The site considered here, on a MaoC-like domain-containing protein from Alphaproteobacteria, poses a mixed chemical problem. Its helices present aromatic and aliphatic side chains alongside positively charged ones, and a loop adjoins them, so a minibinder faces both nonpolar surface and polar groups that are costly to strip of water. All structures and binding effects described below are computed, and none has been measured.

Target sequence: MPYFEDMNIGDRRELGSFTFTPEGIKAFAAKFDPQPFHLDEEAGRHSVFGGLAASGWHVAATYMRLTVASFQREAAELAARGEKPIVSGPSPGFRELKWLKPVLAGDTLTYVSEITSKRPLESRPQFGFVGFYNTGVNQRGELAFSFMGSVFAARRPIS

Starting binder: SYFSFRAFYEMGDADKGFLLFYALYQAKKKGYTDEEVMEIEEKALKKYKETGDPEEAIKLAKSLI

In the starting model, binder F3 lies against target loop residue F94, and the binder's first helix covers target M64. Its second helix lies across target F28, F32, W57 and A61, with binder D15 forming a salt bridge to target R65. Each trial mutates the running best, initially this design, and only mutations that improve on it are carried forward.

Trial 1 makes the mutation F8I in the first helix, where the phenylalanine rests on target M64. The predicted consequence is impaired binding. The variant cannot be placed reliably on the target, and a shorter, β-branched side chain may cover the methionine less well than a flat ring.

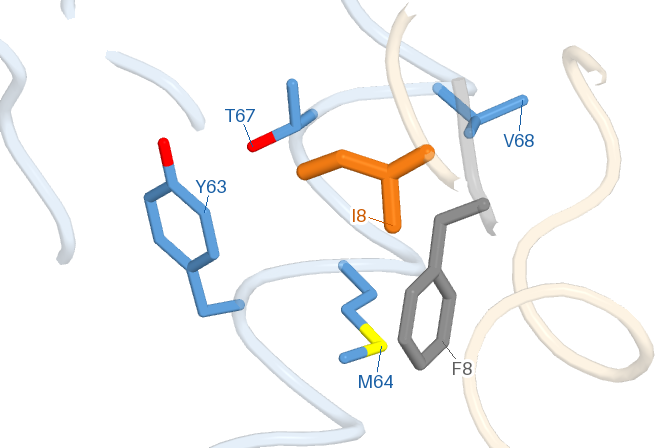
F8I near target Y63, M64, T67 and V68, with the old side chain gray, the new one orange and target residues blue. Only one of the repeated predictions is pictured each time, with dashes for its possible hydrogen bonds; a bond that most other predictions lack is treated as absent in the text.

Trial 2 tests S4N at a binder loop residue that only grazes target G93 and F94. Introducing it decreases the predicted affinity. No dependable binding geometry emerges. The serine's sparse contacts do not explain the loss, although space beside the target loop may be limited.

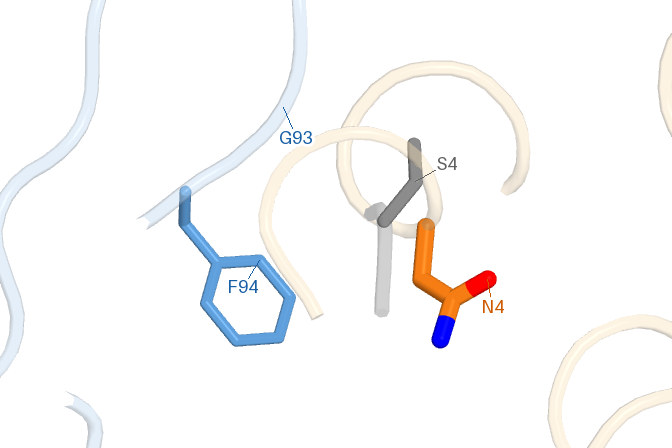
S4N beside target G93 and F94, with the variant laid onto the earlier design's pose.

Trial 3 places L19E in the second helix, where the leucine contacts target F32. Binding is expected to increase relative to the running best. The glutamate still lies against target F32 and adds a salt bridge to target K31, while binder Y22 loses its hydrogen bond to the target F32 backbone. The charge pair probably outweighs that loss, and L19E is carried forward.

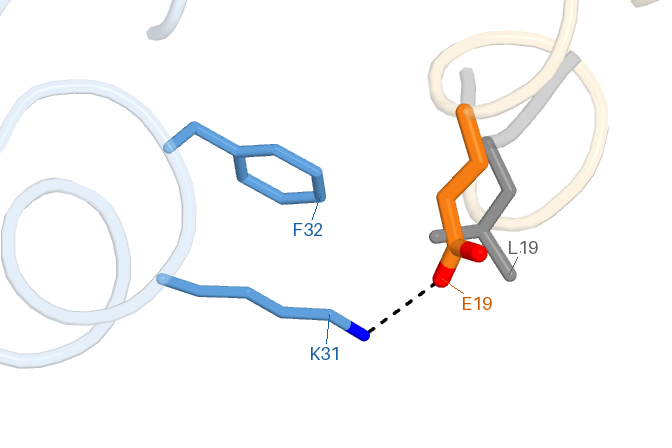
L19E with target K31 and F32.

Trial 4, F21Y, adds a hydroxyl to a second-helix ring that touches target W57 and F94. Swapped into the running best, it severely impairs modelled binding. The tyrosine keeps target W57 but loses F94, and new contacts from binder A14 and Y22 do not compensate. The hydroxyl is probably hard to accommodate in these nonpolar surroundings.

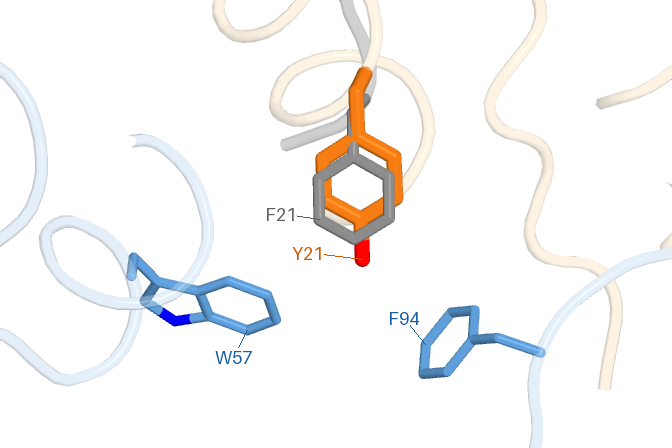
F21Y with target W57 and F94.

Trial 5, Y25F, removes the hydroxyl from a second-helix ring lying against target W57. The variant is predicted to be neither stronger nor weaker and is not kept. The phenylalanine preserves the contact, suggesting that the hydroxyl adds little, and binder Y22 regains its hydrogen bond without evident benefit.

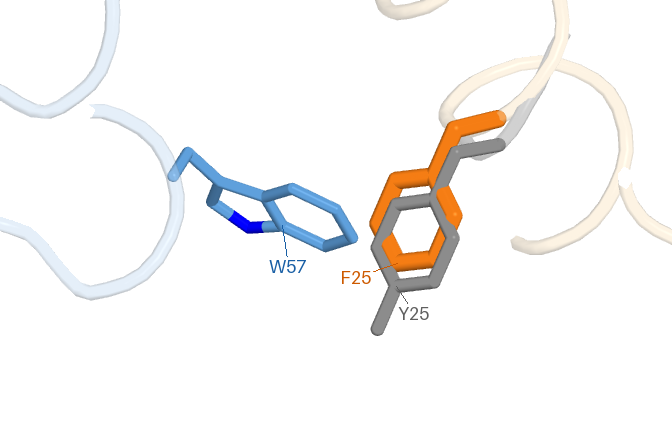
Y25F beside target W57.

Trial 6 introduces F18D where the second-helix phenylalanine nestles among target F28, F32, W57 and A61. In the calculations, the mutation appears to compromise binding greatly. No reliable complex is obtained. Aspartate would both vacate much of this hydrophobic pocket and bring an unpaired charge into it.

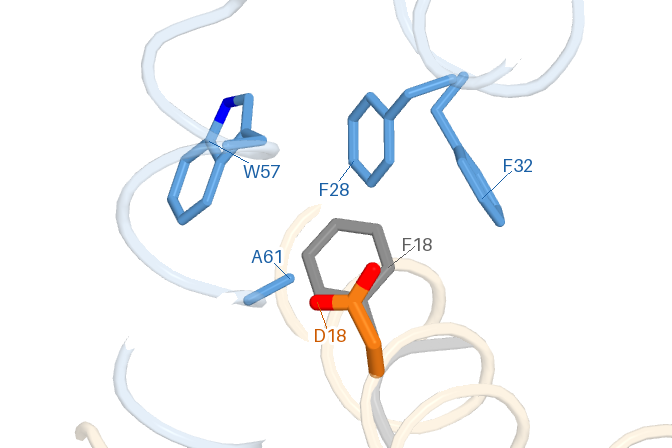
F18D among target F28, F32, W57 and A61, with the variant laid onto the earlier design's pose.

Trial 7 combines A14Q, F18M and Y25M in the second helix, at residues that meet target R65, the hydrophobic pocket and target W57, respectively. A large predicted impairment follows, and the binder's placement becomes uncertain. Flexible methionines may substitute poorly for rings, but the individual effects cannot be separated.

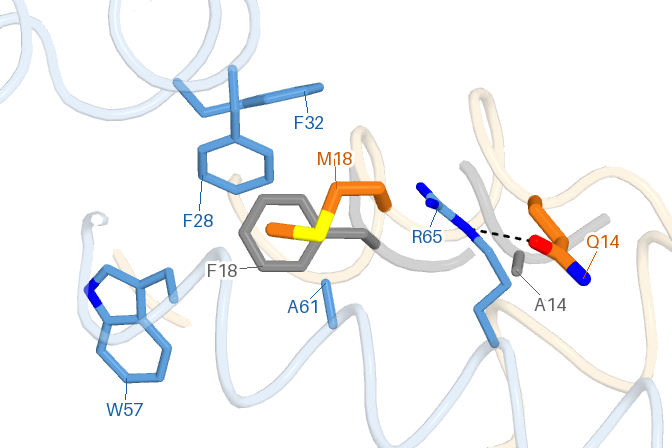
F18M and A14Q with target F28, F32, W57, A61 and R65.

Trial 8 tests Y22L at a second-helix tyrosine that leans on target W57 in the running best. Introducing it lowers the computed affinity. The leucine contacts target F32 instead, which suggests that a ring is better shaped to reach the tryptophan.

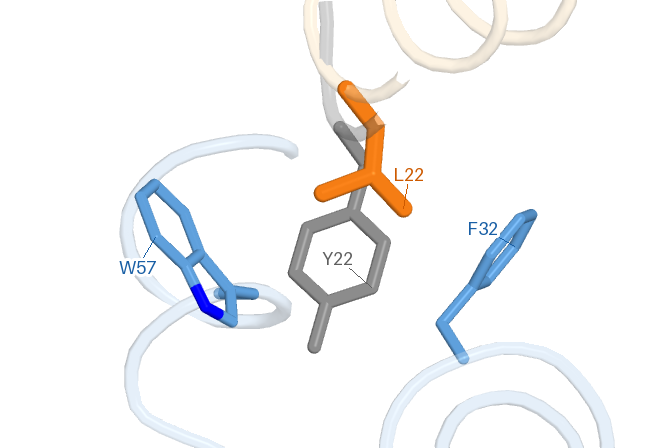
Y22L with target F32 and W57.

Trial 9 joins S4N, Y9V and F18I. Binder S4 skims the target loop, Y9 covers target M64, T67 and F71, and binder F18 fills the pocket. Binding is expected to fall far below that of the running best, with no well-defined complex. S4N is unfavorable alone, and poorer pocket filling may add to the damage.

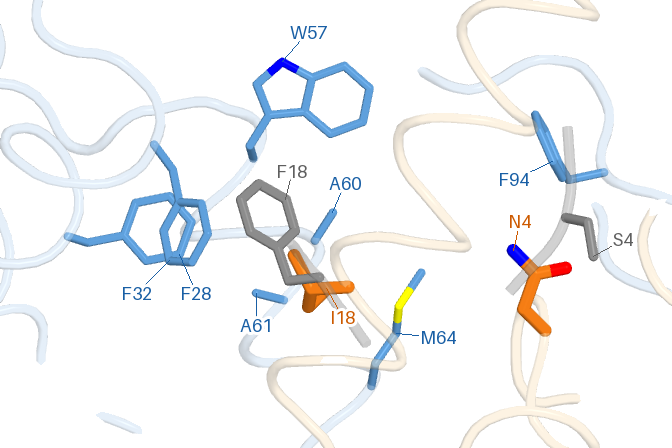
F18I and S4N with target residues including F28, F32, W57 and F94.

Trial 10 makes Y9R in the first helix, replacing the ring that lies over target M64, T67 and F71. The swap leaves predicted binding about the same and is not retained. The arginine gives up that packing and hydrogen-bonds to target S88. Either the exchange is even or the original contacts contribute little.

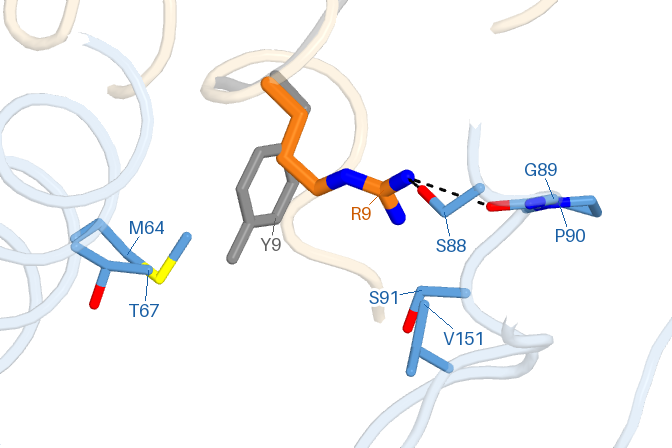
Y9R with target residues including M64, T67 and S88.

Trial 11 combines F5Y, F8E and F18L. Binder F5 contacts target Y63, M64, F94 and F147, while binder F8 rests on the same methionine and F18 occupies the pocket. The variant is modelled as the weaker binder. It shifts on the target, bringing Y5 against target M64, T67, V68 and F71 and binder E8 against target V68. Binder L18 stays in the pocket but misses target W57. Binder D15 replaces E19 as the partner of target K31, and binder F3 loses a backbone hydrogen bond to target F94. The shifted arrangement seems a poorer fit, though no single mutation can be blamed.

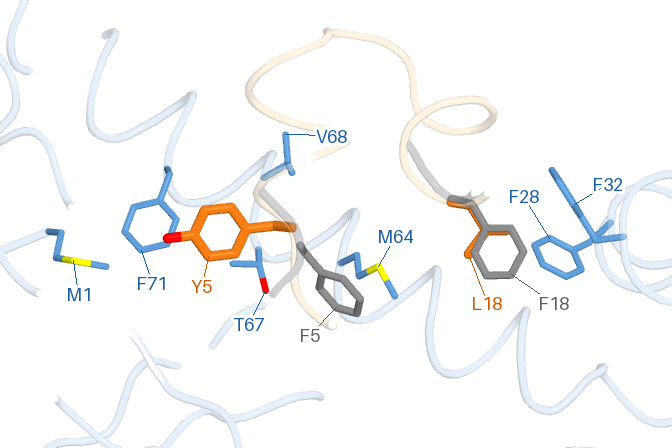
F5Y and F18L with target residues including F28, F32, M64 and F71, with the old binder laid onto the new pose.

Trial 12, A14W, enlarges a second-helix residue that sits against target R65. As computed, it appears to compromise binding. The tryptophan touches target A61 as well as R65, and the hydrogen bond from binder Y22 returns. These gains do not explain the decline, which may reflect crowding by the indole.

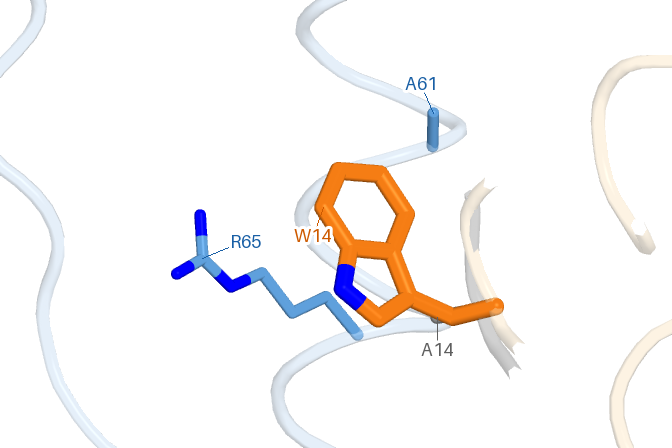
A14W with target A61 and R65.

Trial 13 changes the binder by F8V, A14I and Y25G, at residues touching target M64, R65 and W57, respectively. The predicted result is severe impairment, without a trustworthy bound structure. Lost aromatic surface, added bulk at position 14 and a helix-weakening glycine could each contribute.

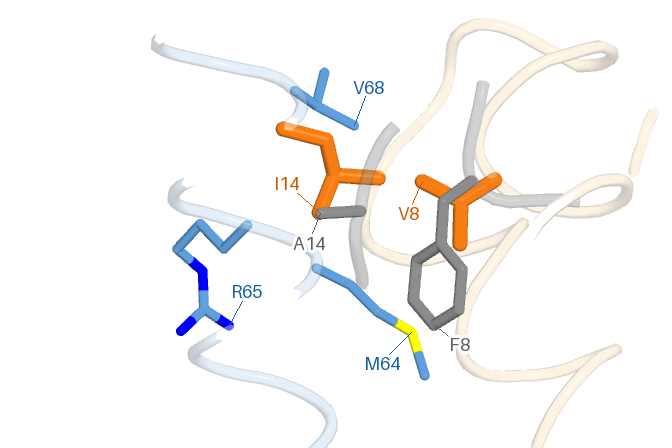
A14I and F8V with target M64, R65 and V68.

Trial 14 applies A14R, F18L and Y25I to the residues facing target R65, the pocket and target W57. Introducing them sharply decreases the predicted affinity, and the binding mode is unresolved. Repulsion between the new arginine and target R65 is plausible, as is poorer packing without the rings, but neither is isolated.

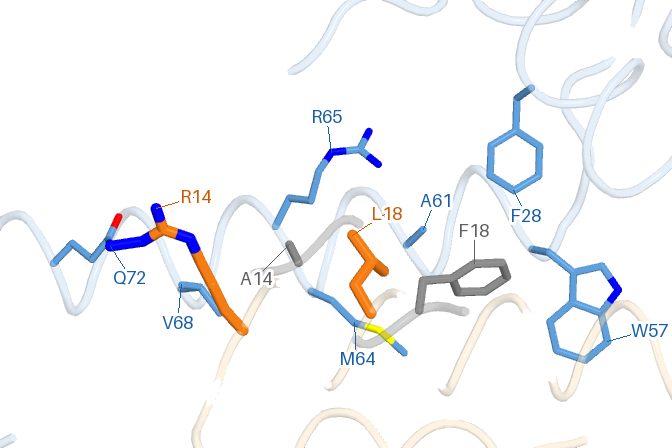
F18L and A14R with target residues including F28, W57, A61 and R65.

Trial 15, Y9S, removes the ring that covers target M64, T67 and F71. Binding is expected to stay level with the running best, which remains in place. The serine only brushes target V68, while binder Y22 gains contact with target F32. Together with Y9R, this suggests that the packing at position 9 is largely dispensable, however extensive it looks.

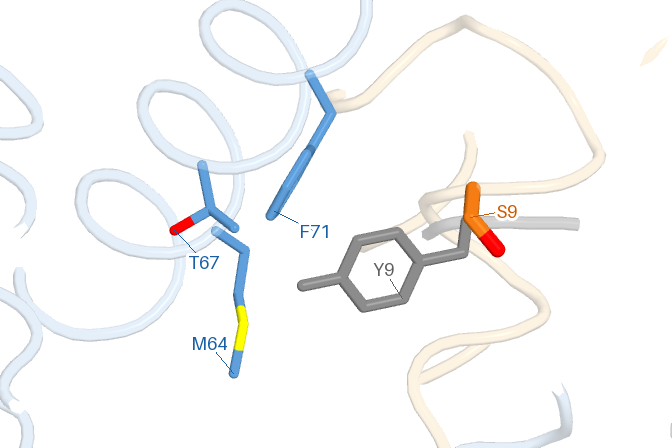
Y9S with target M64, T67 and F71.

Trial 16 groups F3I, S4H and F21Q. Binder F3 meets target F94 through both side chain and backbone, binder S4 lies lightly against the same loop, and binder F21 spans target W57 and F94. Swapped in together, the mutations greatly impair modelled binding and leave no credible placement. All three border target F94, so disruption around that residue is a likely shared cause.

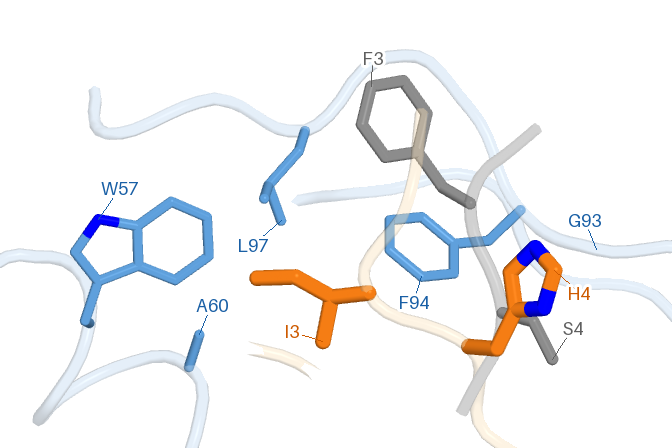
F3I and S4H with target residues including W57, G93 and F94, with the variant laid onto the earlier design's pose.

Trial 17 makes F5L in the first helix, where the ring contacts target Y63, M64, F94 and F147. The variant is predicted to be much the stronger binder. The leucine keeps target M64 and F94, gives up Y63 and F147, and adds G93. Binder Y2, A14 and Y22 also gain contacts with target P92, V68 and F32, respectively. A smaller hydrophobic side chain may let the whole binder seat more closely. F5L joins L19E in the running best.

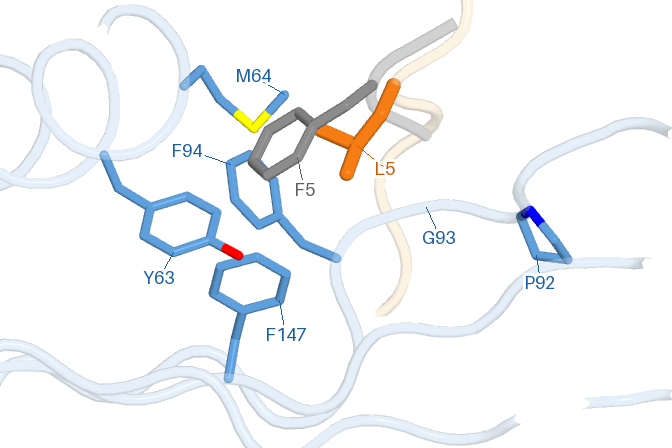
F5L with target Y63, M64, P92, G93, F94 and F147.

Trial 18 tests Y22V, where the tyrosine now touches target F32 and W57 and hydrogen-bonds to the F32 backbone. In the prediction, the mutation appears to compromise binding severely, and no convincing complex forms. Valine is probably too short to span these aromatic residues, consistent with Y22L, and it is also poorly suited to a helix.

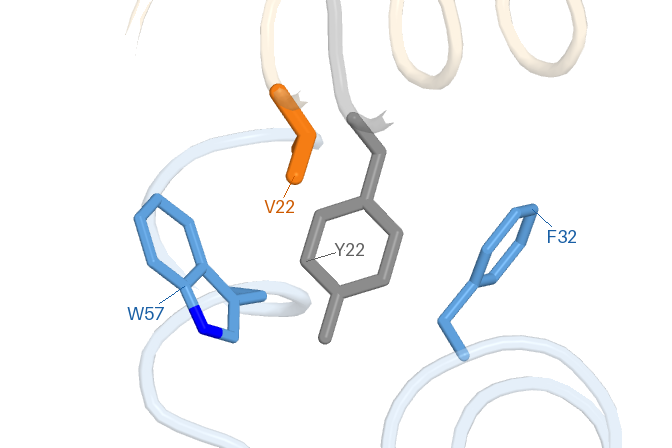
Y22V with target F32 and W57.

Trial 19 removes hydroxyls through Y2F, Y9F and Y22F. Binder loop residue Y2 rests on target P92, binder Y9 on target M64, T67, V68 and F71, and binder Y22 on target F32 and W57. Enhanced binding is predicted, and all three mutations are kept. Binder F2 has no persistent contact, F9 keeps its partners except target T67, and binder F22 retains its packing without the hydrogen bond. A hydrogen bond from the binder G12 backbone to target Q72 is also lost. The contacts do not account for the gain, and no one mutation can be credited, although a lower cost of shedding water is plausible.

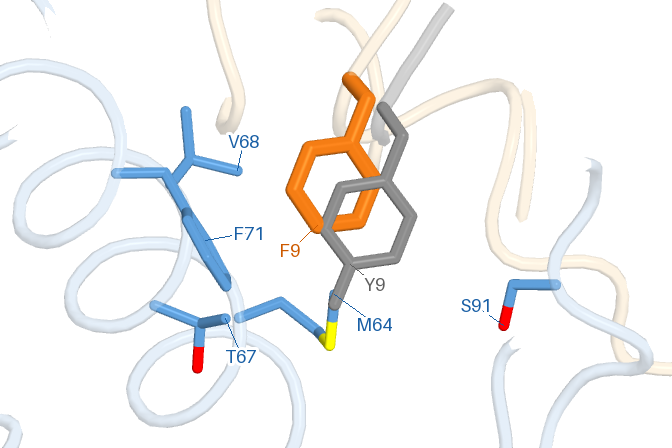
Y9F with target M64, T67, V68, F71 and S91.

The best design overall carries Y2F, F5L, Y9F, L19E and Y22F. It is predicted to bind far better than the start, with a confidently modelled interface.

Final binder: SFFSLRAFFEMGDADKGFELFFALYQAKKKGYTDEEVMEIEEKALKKYKETGDPEEAIKLAKSLI

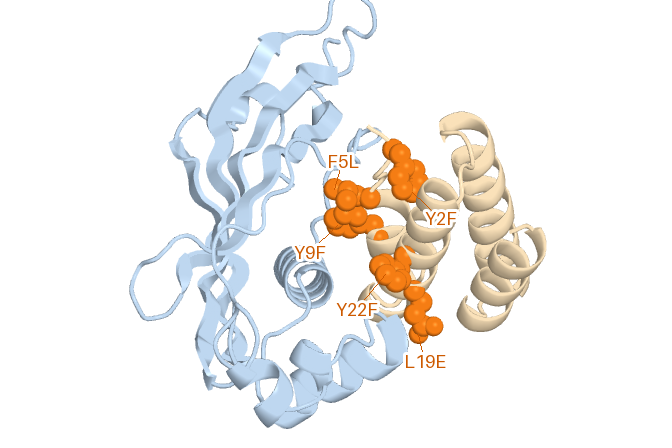
The whole final complex, with the target pale blue, the binder pale orange and side chains that differ from the start as orange spheres.

The predictions favor a binder with an aromatic face on its second helix. Binder F18 fills the pocket formed by target F28, F32, W57 and A61. Position 21 prefers phenylalanine to tyrosine against target W57 and F94, and position 22 calls for a ring across target F32 and W57, with no need for a hydroxyl. On the first helix, leucine is favored over phenylalanine at position 5, and phenylalanine over isoleucine at position 8, both against target M64. Glutamate at position 19 is favored beside target K31. The best model also keeps the salt bridge from binder D15 to target R65 and the backbone pairing of binder F3 with target F94, although neither binder residue is mutated alone.

Binder position 9 tolerates very different side chains, and position 25 accepts tyrosine or phenylalanine. The predictions disfavor a negative charge in the hydrophobic pocket, a polar group at position 21, an aliphatic residue at position 22 and, among the substitutions tried, larger side chains in place of binder S4 and A14.